# Mutating a minibinder against a phage head completion nuclease

The target is a head completion nuclease, or possibly one domain of it, from an unclassified member of the Caudoviricetes.

Target sequence: MTRKYKQGYYDVKNVEKYCGTKTHIRYLSSYELRFFEWCDRCTAIIKWSAETVIVPYHNPLKGKMCRYIVDIYFKYTNKHGVVCEELVEIKPSAQCKRPNKGKKSEKTYQSEMATWIVNQAKWQAAKKYAEERSWNFRIITENSLFRG

Starting binder, 75 residues: SRLARFLAIKAAALRLLYAVFRAAFAKNGDDDDDDYGFDPNETPARARLRNALFRILLRIVDFLERIQVRIENLQ

Predicted complex (target, then binder):
Amino acid sequence: MTRKYKQGYYDVKNVEKYCGTKTHIRYLSSYELRFFEWCDRCTAIIKWSAETVIVPYHNPLKGKMCRYIVDIYFKYTNKHGVVCEELVEIKPSAQCKRPNKGKKSEKTYQSEMATWIVNQAKWQAAKKYAEERSWNFRIITENSLFRG
Amino acid sequence: SRLARFLAIKAAALRLLYAVFRAAFAKNGDDDDDDYGFDPNETPARARLRNALFRILLRIVDFLERIQVRIENLQ
Repeated sequence: MTRKYKQGYYDVKNVEKYCGTKTHIRYLSSYELRFFEWCDRCTAIIKWSAETVIVPYHNPLKGKMCRYIVDIYFKYTNKHGVVCEELVEIKPSAQCKRPNKGKKSEKTYQSEMATWIVNQAKWQAAKKYAEERSWNFRIITENSLFRG
Repeated sequence: SRLARFLAIKAAALRLLYAVFRAAFAKNGDDDDDDYGFDPNETPARARLRNALFRILLRIVDFLERIQVRIENLQ
């Protein structure tokens, strides 16, 4: 599986269930593109949007409250007729694990560790944000997208 | 409690590690939390100090996290 991430723009096709402010949506990886396509085509999805839910979190590296823009919000009816709402962060599986030093330069490793530290703070805050609303928060990787 | 003291020591070590990062990164706007570029004016001496402090503090934090997990598994 190639590591390089394709970037581009996705134009929402089923605008009736899209609730974001823009329908010309930037994706930063093919994983995001695939998820946008799934949201468009999946008939169980009632509403969805990209980059609309903003979660406040404490950024330990800046020492202050910052804003985390979550990749996806969606609302769907499950097979039992229950309405469910979820927040989704789309992230390569390698970035869901703490970085290893390996052969990396000190600068590269420290930058990756800084990103990891901030992501843990963001994701913890997003989980709490979702729980307060009876929503779920998920991190979706290529393993979930390609497994089935 | 012993767990509370351990968590306080871990929090202190983490604050020091975060301070090492804050001293090393170029200043950004408040909303740009994914832009962690190193200060381009950092001298080689400051870079060596940063590398040494980062390695030491990270090893301390990792050790304390392993101890925390063990304590939580006993309770």

The target site combines a loop around Leu61 with a helix bearing Gln110, Met113, Ala114 and Ile117, bordered by charged residues. The binder meets it with two helices and the acidic loop between them.

All structures and binding effects described here come from computation rather than experiment. Each candidate adds script-chosen binder mutations to the working design, the best one so far.

## Candidate 1

The mutations are aspartate 30 to glutamate, aspartate 31 to glutamine and asparagine 51 to histidine. Asp30 forms a salt bridge with target Lys64, Asp31 has no stable partner, and Asn51 lies against target Glu106 and hydrogen-bonds to Gln110.

The predicted binding call is a large loss. The binder cannot be placed reliably, perhaps because histidine fits poorly beside target Gln110.

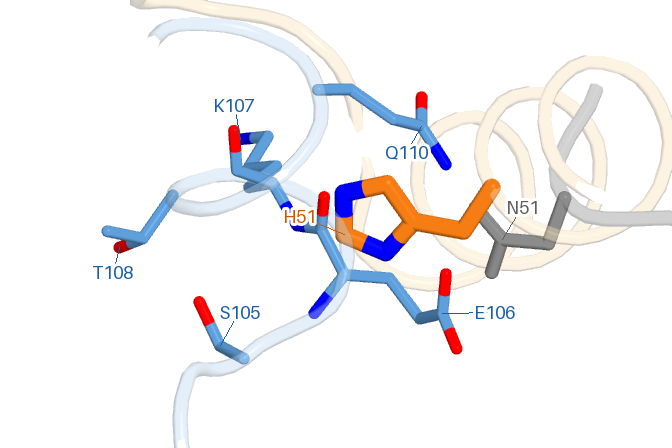
Asparagine 51 to histidine, overlaid on the earlier pose near target Glu106 and Gln110, with the old side chain gray, the new orange and the target blue. Each close-up shows one of several predicted models, with close polar atoms joined by dashes; some don't hold up in repeat predictions, and the text doesn't count them.

## Candidate 2

This candidate changes aspartate 32 to asparagine, asparagine 51 to aspartate and aspartate 62 to isoleucine. On the target, Asp32 grazes Lys62, Asn51 meets Glu106 and Gln110, and Asp62 pairs with Arg98.

The direction of predicted binding is sharply downward, with no dependable pose. Repulsion from target Glu106 and the missing salt bridge may both contribute.

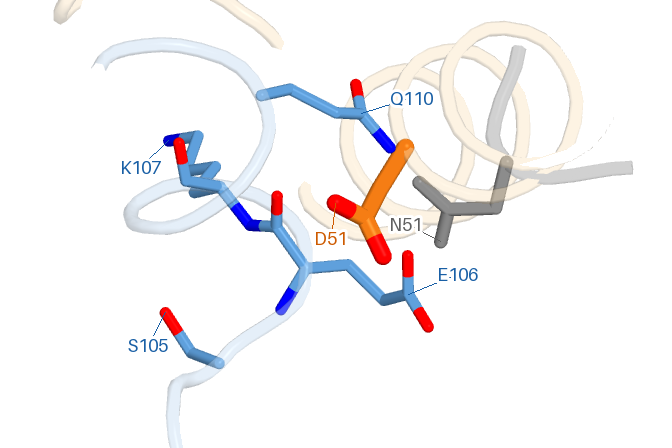
Asparagine 51 to aspartate, overlaid on the earlier pose near target Glu106 and Gln110.

## Candidate 3

Aspartate 30 to histidine accompanies aspartate 33 to asparagine and phenylalanine 38 to tyrosine. The original residues respectively pair with target Lys64, brush Lys62 and rest against Lys107.

The mutant's modelled binding is greatly diminished, and its placement is uncertain. No contacts are available to explain the loss.

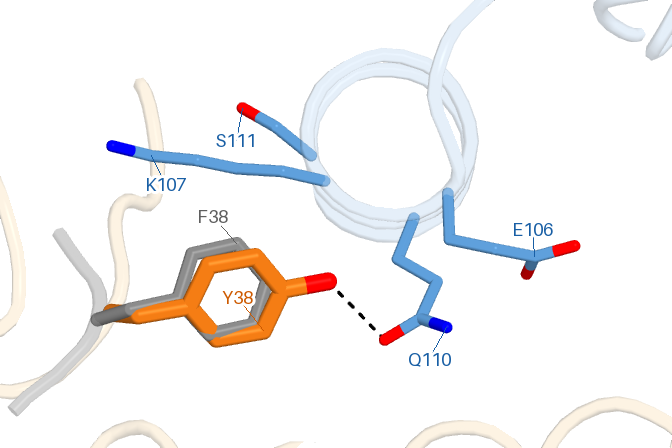
Phenylalanine 38 to tyrosine, with target Lys107 and Ser111.

## Candidate 4

The mutations are leucine 14 to lysine, phenylalanine 21 to leucine and glutamate 65 to glutamine. Only Phe21 has steady target contacts: Leu61, Gln110, Met113, Ala114 and Ile117.

In predicted binding, the variant is improved, and it becomes the working design. Leu21 keeps target Leu61 and Gln110, binder Lys14 and Gln65 stay unengaged, and binder Leu58 loses target Met113. These contacts do not explain the gain.

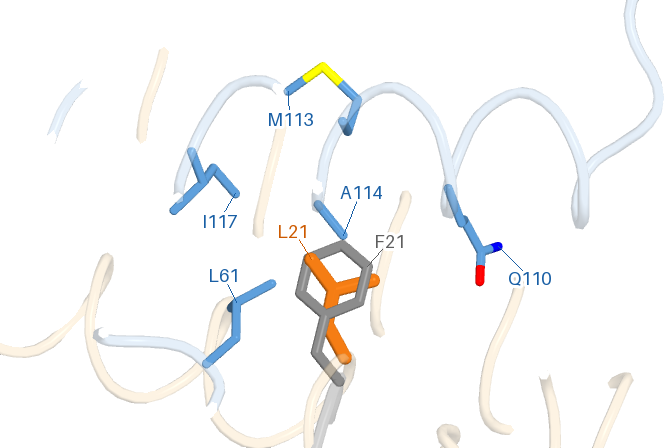
Phenylalanine 21 to leucine, with target Leu61, Gln110 and Met113.

## Candidate 5

This candidate changes leucine 21 to aspartate, aspartate 33 to serine and arginine 50 to serine. On the target, Leu21 touches Leu61 and Gln110, Asp33 touches Lys122, and Arg50 hydrogen-bonds to Gln110.

The computed call is a heavy loss of binding, and no reliable complex emerges. Burying a charge at position 21 is probably costly, and serine lacks arginine's reach.

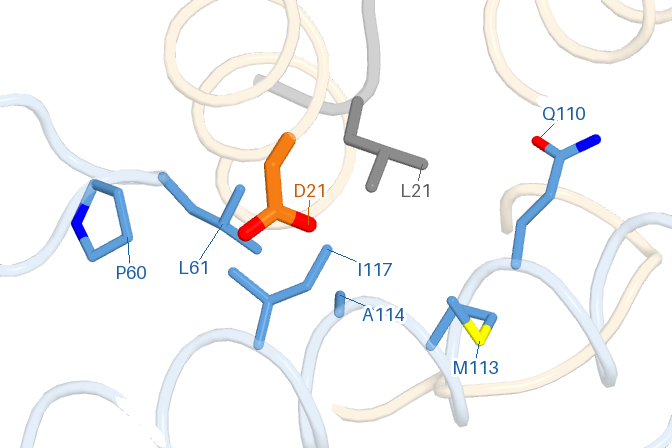
Leucine 21 to aspartate, overlaid on the earlier pose near target Leu61 and Ile117.

## Candidate 6

Arginine 22 to glutamate joins tyrosine 36 to histidine and phenylalanine 54 to tyrosine. On the target, Arg22 hydrogen-bonds to the Leu61 backbone, Tyr36 engages Asn59 and Val118, and Phe54 covers Tyr109, Gln110 and Met113.

Predicted binding moves steeply downward, leaving the pose unresolved. Glutamate cannot donate arginine's hydrogen bond, which may be part of the cause.

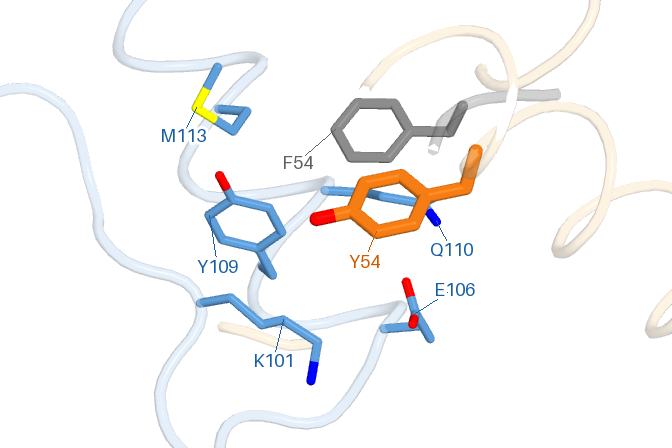
Phenylalanine 54 to tyrosine, overlaid on the earlier pose near target Tyr109 and Met113.

## Candidate 7

The mutations are aspartate 31 to serine, aspartate 33 to glutamine and leucine 58 to asparagine. On the target, Asp31 skims Lys62 and Lys64, Asp33 touches Lys122, and Leu58 rests on Tyr109.

The mutant's predicted binding is enhanced, and all three mutations carry forward. Ser31 and Gln33 make backbone hydrogen bonds to target Lys62, while Asn58 hydrogen-bonds to target Arg98 and Tyr109. An amide plausibly suits this polar edge, though its contribution is not isolated.

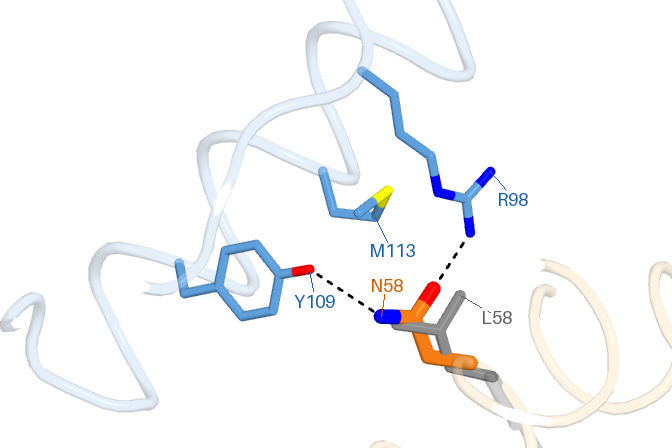
Leucine 58 to asparagine, with target Arg98 and Tyr109.

## Candidate 8

This candidate changes leucine 21 to glutamine, phenylalanine 38 to leucine and arginine 50 to glutamine. Leu21 touches target Leu61, Phe38 touches target Lys107, and both Leu21 and Arg50 meet target Gln110.

In modelled binding, the variant is severely impaired, with no trustworthy placement. A polar residue at 21 and smaller ones at 38 and 50 may loosen the fit.

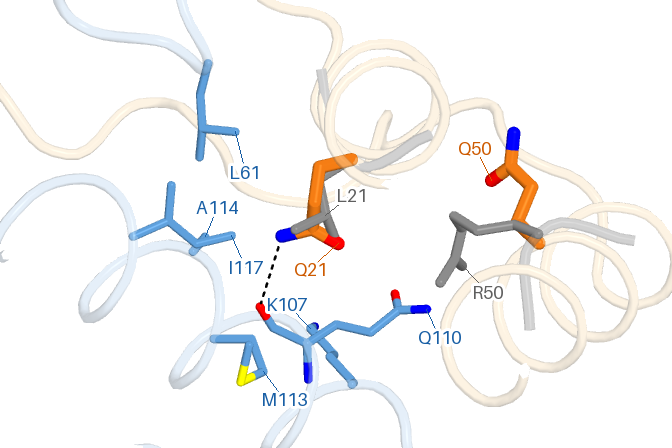
Leucine 21 and arginine 50 to glutamine, with target Leu61 and Gln110.

## Candidate 9

Phenylalanine 25 to serine accompanies arginine 50 to lysine and phenylalanine 54 to histidine. Along the target helix, Phe25 meets Ala114, Arg50 bonds to Gln110, and Phe54 covers Tyr109, Gln110 and Met113.

The predicted call is a large loss of binding. The pose is uncertain, plausibly because two hydrophobic rings give way to polar groups.

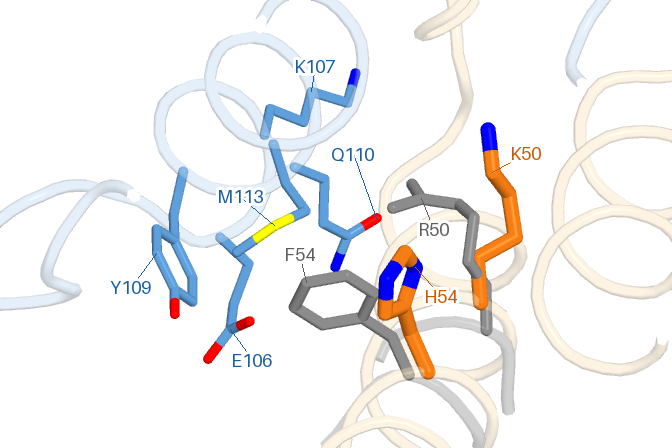
Phenylalanine 54 to histidine and arginine 50 to lysine, overlaid on the earlier pose near target Gln110 and Met113.

## Candidate 10

Three positions revert: lysine 14 to leucine, glutamine 33 to aspartate and asparagine 58 to leucine. Lys14 is unengaged, Gln33 bonds to target Lys62, and Asn58 to target Arg98 and Tyr109.

Computed binding heads sharply downward. Asp33 keeps the backbone bond and pairs with target Lys64, while Leu14 has no partner. Leu58 now lies against target Leu61, Gln110, Met113, Ala114 and Ile117, suggesting that the binder settles differently without the Asn58 hydrogen bonds.

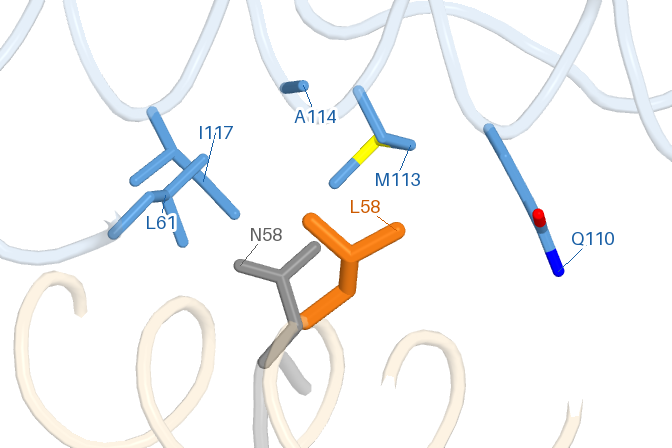
Asparagine 58 to leucine near target Leu61 and Met113, with the old binder overlaid on the new pose.

## Candidate 11

The mutations are serine 31 to aspartate, glutamine 33 to aspartate and phenylalanine 38 to glycine. Ser31 and Gln33 bond to target Lys62, and Phe38 rests on target Lys107.

The mutant's expected binding is much diminished. All three positions disengage, and neighbouring contacts with target Asn59, Leu61 and Lys122 are lost. Glycine may leave the loop too flexible.

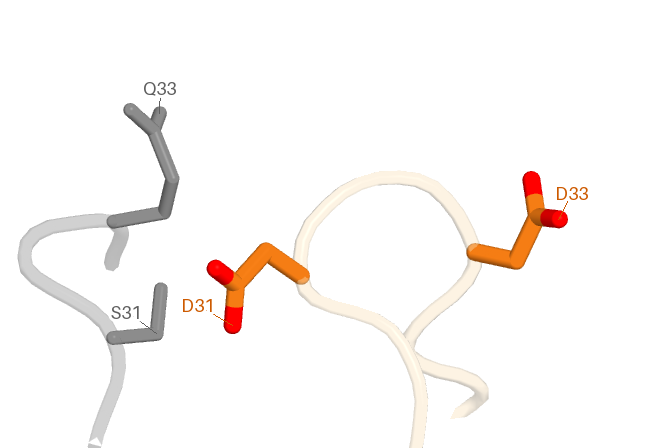
Serine 31 and glutamine 33 to aspartate, with the old binder overlaid on the new pose.

## Candidate 12

This candidate changes phenylalanine 25 to tyrosine, aspartate 34 to methionine and glutamate 42 to tyrosine. On the target, Phe25 touches Ala114, Asp34 pairs with Lys122, and Glu42 grazes Lys107.

In predicted binding, the variant is badly impaired. Neither new tyrosine engages, Met34 meets target Leu61, and binder Tyr36 loses target Asn59, Lys62 and Val118. Removing the salt bridge may unseat the loop.

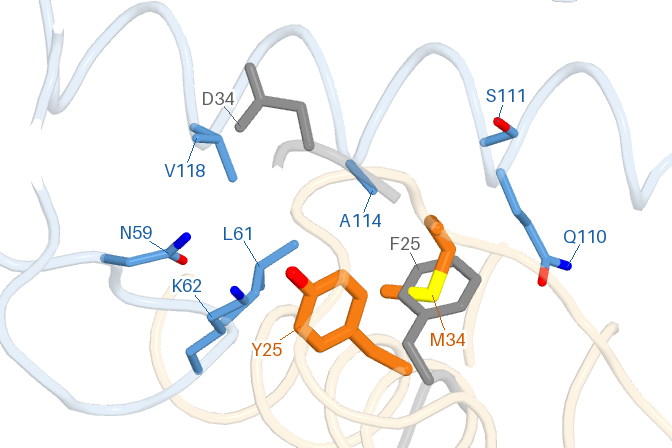
Phenylalanine 25 to tyrosine and aspartate 34 to methionine, with target Leu61 and Ala114.

## Candidate 13

Tyrosine 18 to glutamate joins leucine 21 to lysine and aspartate 34 to glutamate. On the target, Tyr18 covers Pro60, Leu61 and Ile117, Leu21 meets Leu61 and Gln110, and Asp34 pairs with Lys122.

The modelled binding call is a major loss, without a credible pose. The hydrophobic patch probably accommodates charges poorly.

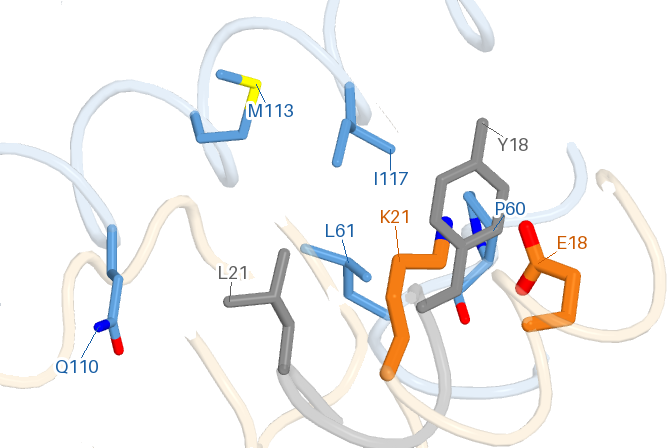
Leucine 21 to lysine and tyrosine 18 to glutamate, overlaid on the earlier pose near target Leu61 and Ile117.

## Candidate 14

The mutations are glutamine 33 to leucine and valine 61 to alanine. Gln33 bonds to target Lys62, and Val61 brushes target Arg98.

The direction of predicted binding is steeply downward. The binder shifts, neither new residue holds a contact, and Leu21 leaves target Leu61. Which mutation drives the movement is unclear.

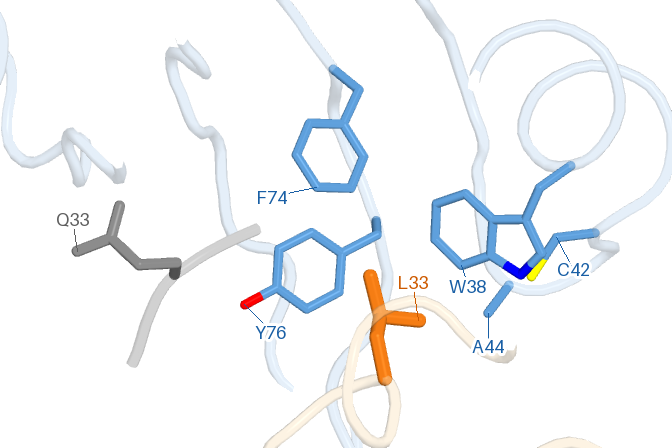
Glutamine 33 to leucine near target Trp38 and Phe74, with the old binder overlaid on the new pose.

## Candidate 15

This candidate changes leucine 21 to tyrosine, glutamine 33 to aspartate and aspartate 35 to glycine. Leu21 touches target Leu61 and Gln110; Gln33 bonds to target Lys62, which Asp35 skims.

The mutant's computed binding is greatly diminished, and its position is unresolved. A buried hydroxyl or a floppier loop could be responsible.

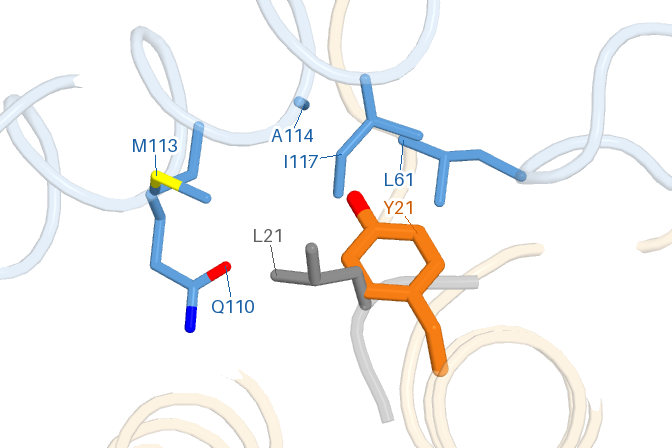
Leucine 21 to tyrosine, with target Leu61 and Met113.

## Candidate 16

Glutamine 33 to tryptophan accompanies aspartate 34 to tyrosine. The outgoing residues bond to target Lys62 and pair with target Lys122, respectively.

In predicted binding, the variant is strongly impaired and cannot be placed with confidence. The added bulk and missing salt bridge are plausible causes.

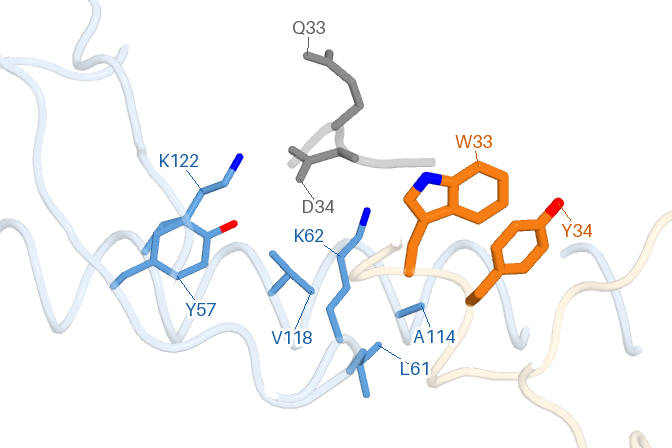
Glutamine 33 to tryptophan and aspartate 34 to tyrosine, overlaid on the earlier pose near target Lys62 and Lys122.

## Candidate 17

The mutations are glutamine 33 to tryptophan, tyrosine 36 to phenylalanine and phenylalanine 54 to isoleucine. On the target, Gln33 bonds to Lys62; Tyr36 bonds to Asn59 and touches Lys62, Ala114 and Val118; and Phe54 covers Tyr109, Gln110 and Met113.

The computed binding call is a large loss, with no settled pose. Trp33 is again a suspect, as are the lost hydroxyl at 36 and ring at 54.

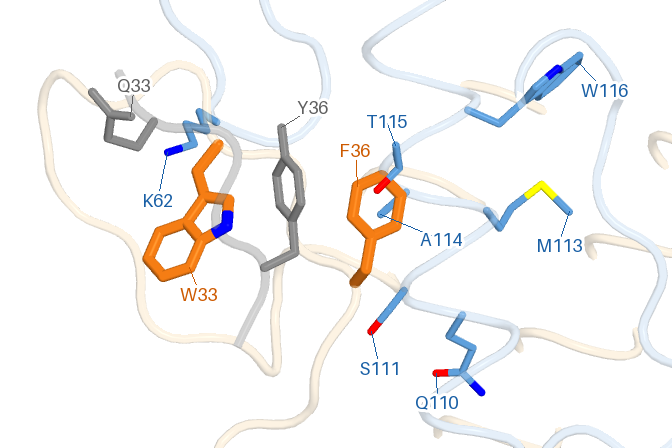
Tyrosine 36 to phenylalanine and glutamine 33 to tryptophan, overlaid on the earlier pose near target Lys62 and Ala114.

## Candidate 18

This candidate changes tyrosine 18 to asparagine and glutamine 33 to aspartate. Tyr18 covers target Pro60, Leu61 and Ile117, and Gln33 bonds to target Lys62.

Predicted binding moves upward, and both mutations are kept. Asn18 touches only target Pro60, and Asp33 grazes target Lys62. Binder Lys14 gains a hydrogen bond to target Gln124, Leu21 trades target Gln110 for Pro60 and Ala114, and Tyr36 releases target Asn59 and Lys62. The smaller residue at 18 may let the first helix reseat.

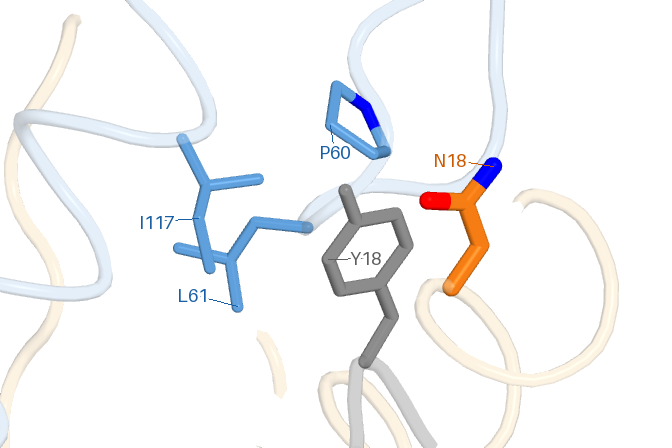
Tyrosine 18 to asparagine, with target Pro60, Leu61 and Ile117.

## The final design and the target's preferences

Candidate 18 is the best overall, with a confidently modelled interface and predicted binding far better than at the start. It carries Lys14, Asn18, Leu21, Ser31, Asn58 and Gln65, with position 33 back to aspartate.

Final sequence: SRLARFLAIKAAAKRLLNAVLRAAFAKNGDSDDDDYGFDPNETPARARLRNALFRILNRIVDFLQRIQVRIENLQ

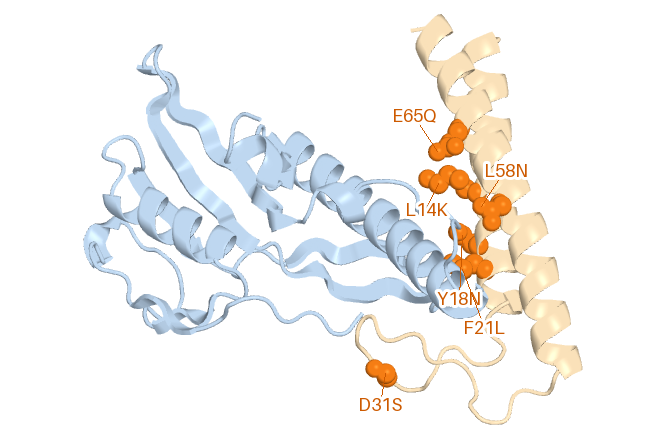
The final complex, with the target pale blue, the binder pale orange and side chains that differ from the start as orange spheres.

The predictions favor a hydrophobic centre, with binder Leu21, Phe25 and Phe54 covering target Leu61, Met113, Ala114 and Ile117, and aromatic Tyr36 and Phe38 alongside. Around it they favor polar partners: Arg22 for the target Pro60 backbone, Arg50 and Asn51 for target Gln110, Asp34 for target Lys122, and Asn58, Asp62 and Gln65 for target Arg98. Extra bulk need not help, since the favored designs have smaller residues at 18 or 21.

The predictions disfavor candidates with charged or polar residues at 21, glycine at 35 or 38, large hydrophobic residues at 33, or replacements for Asp34, Arg50, Asn51 and Phe54. Because every candidate combines mutations, each single-position preference remains an inference.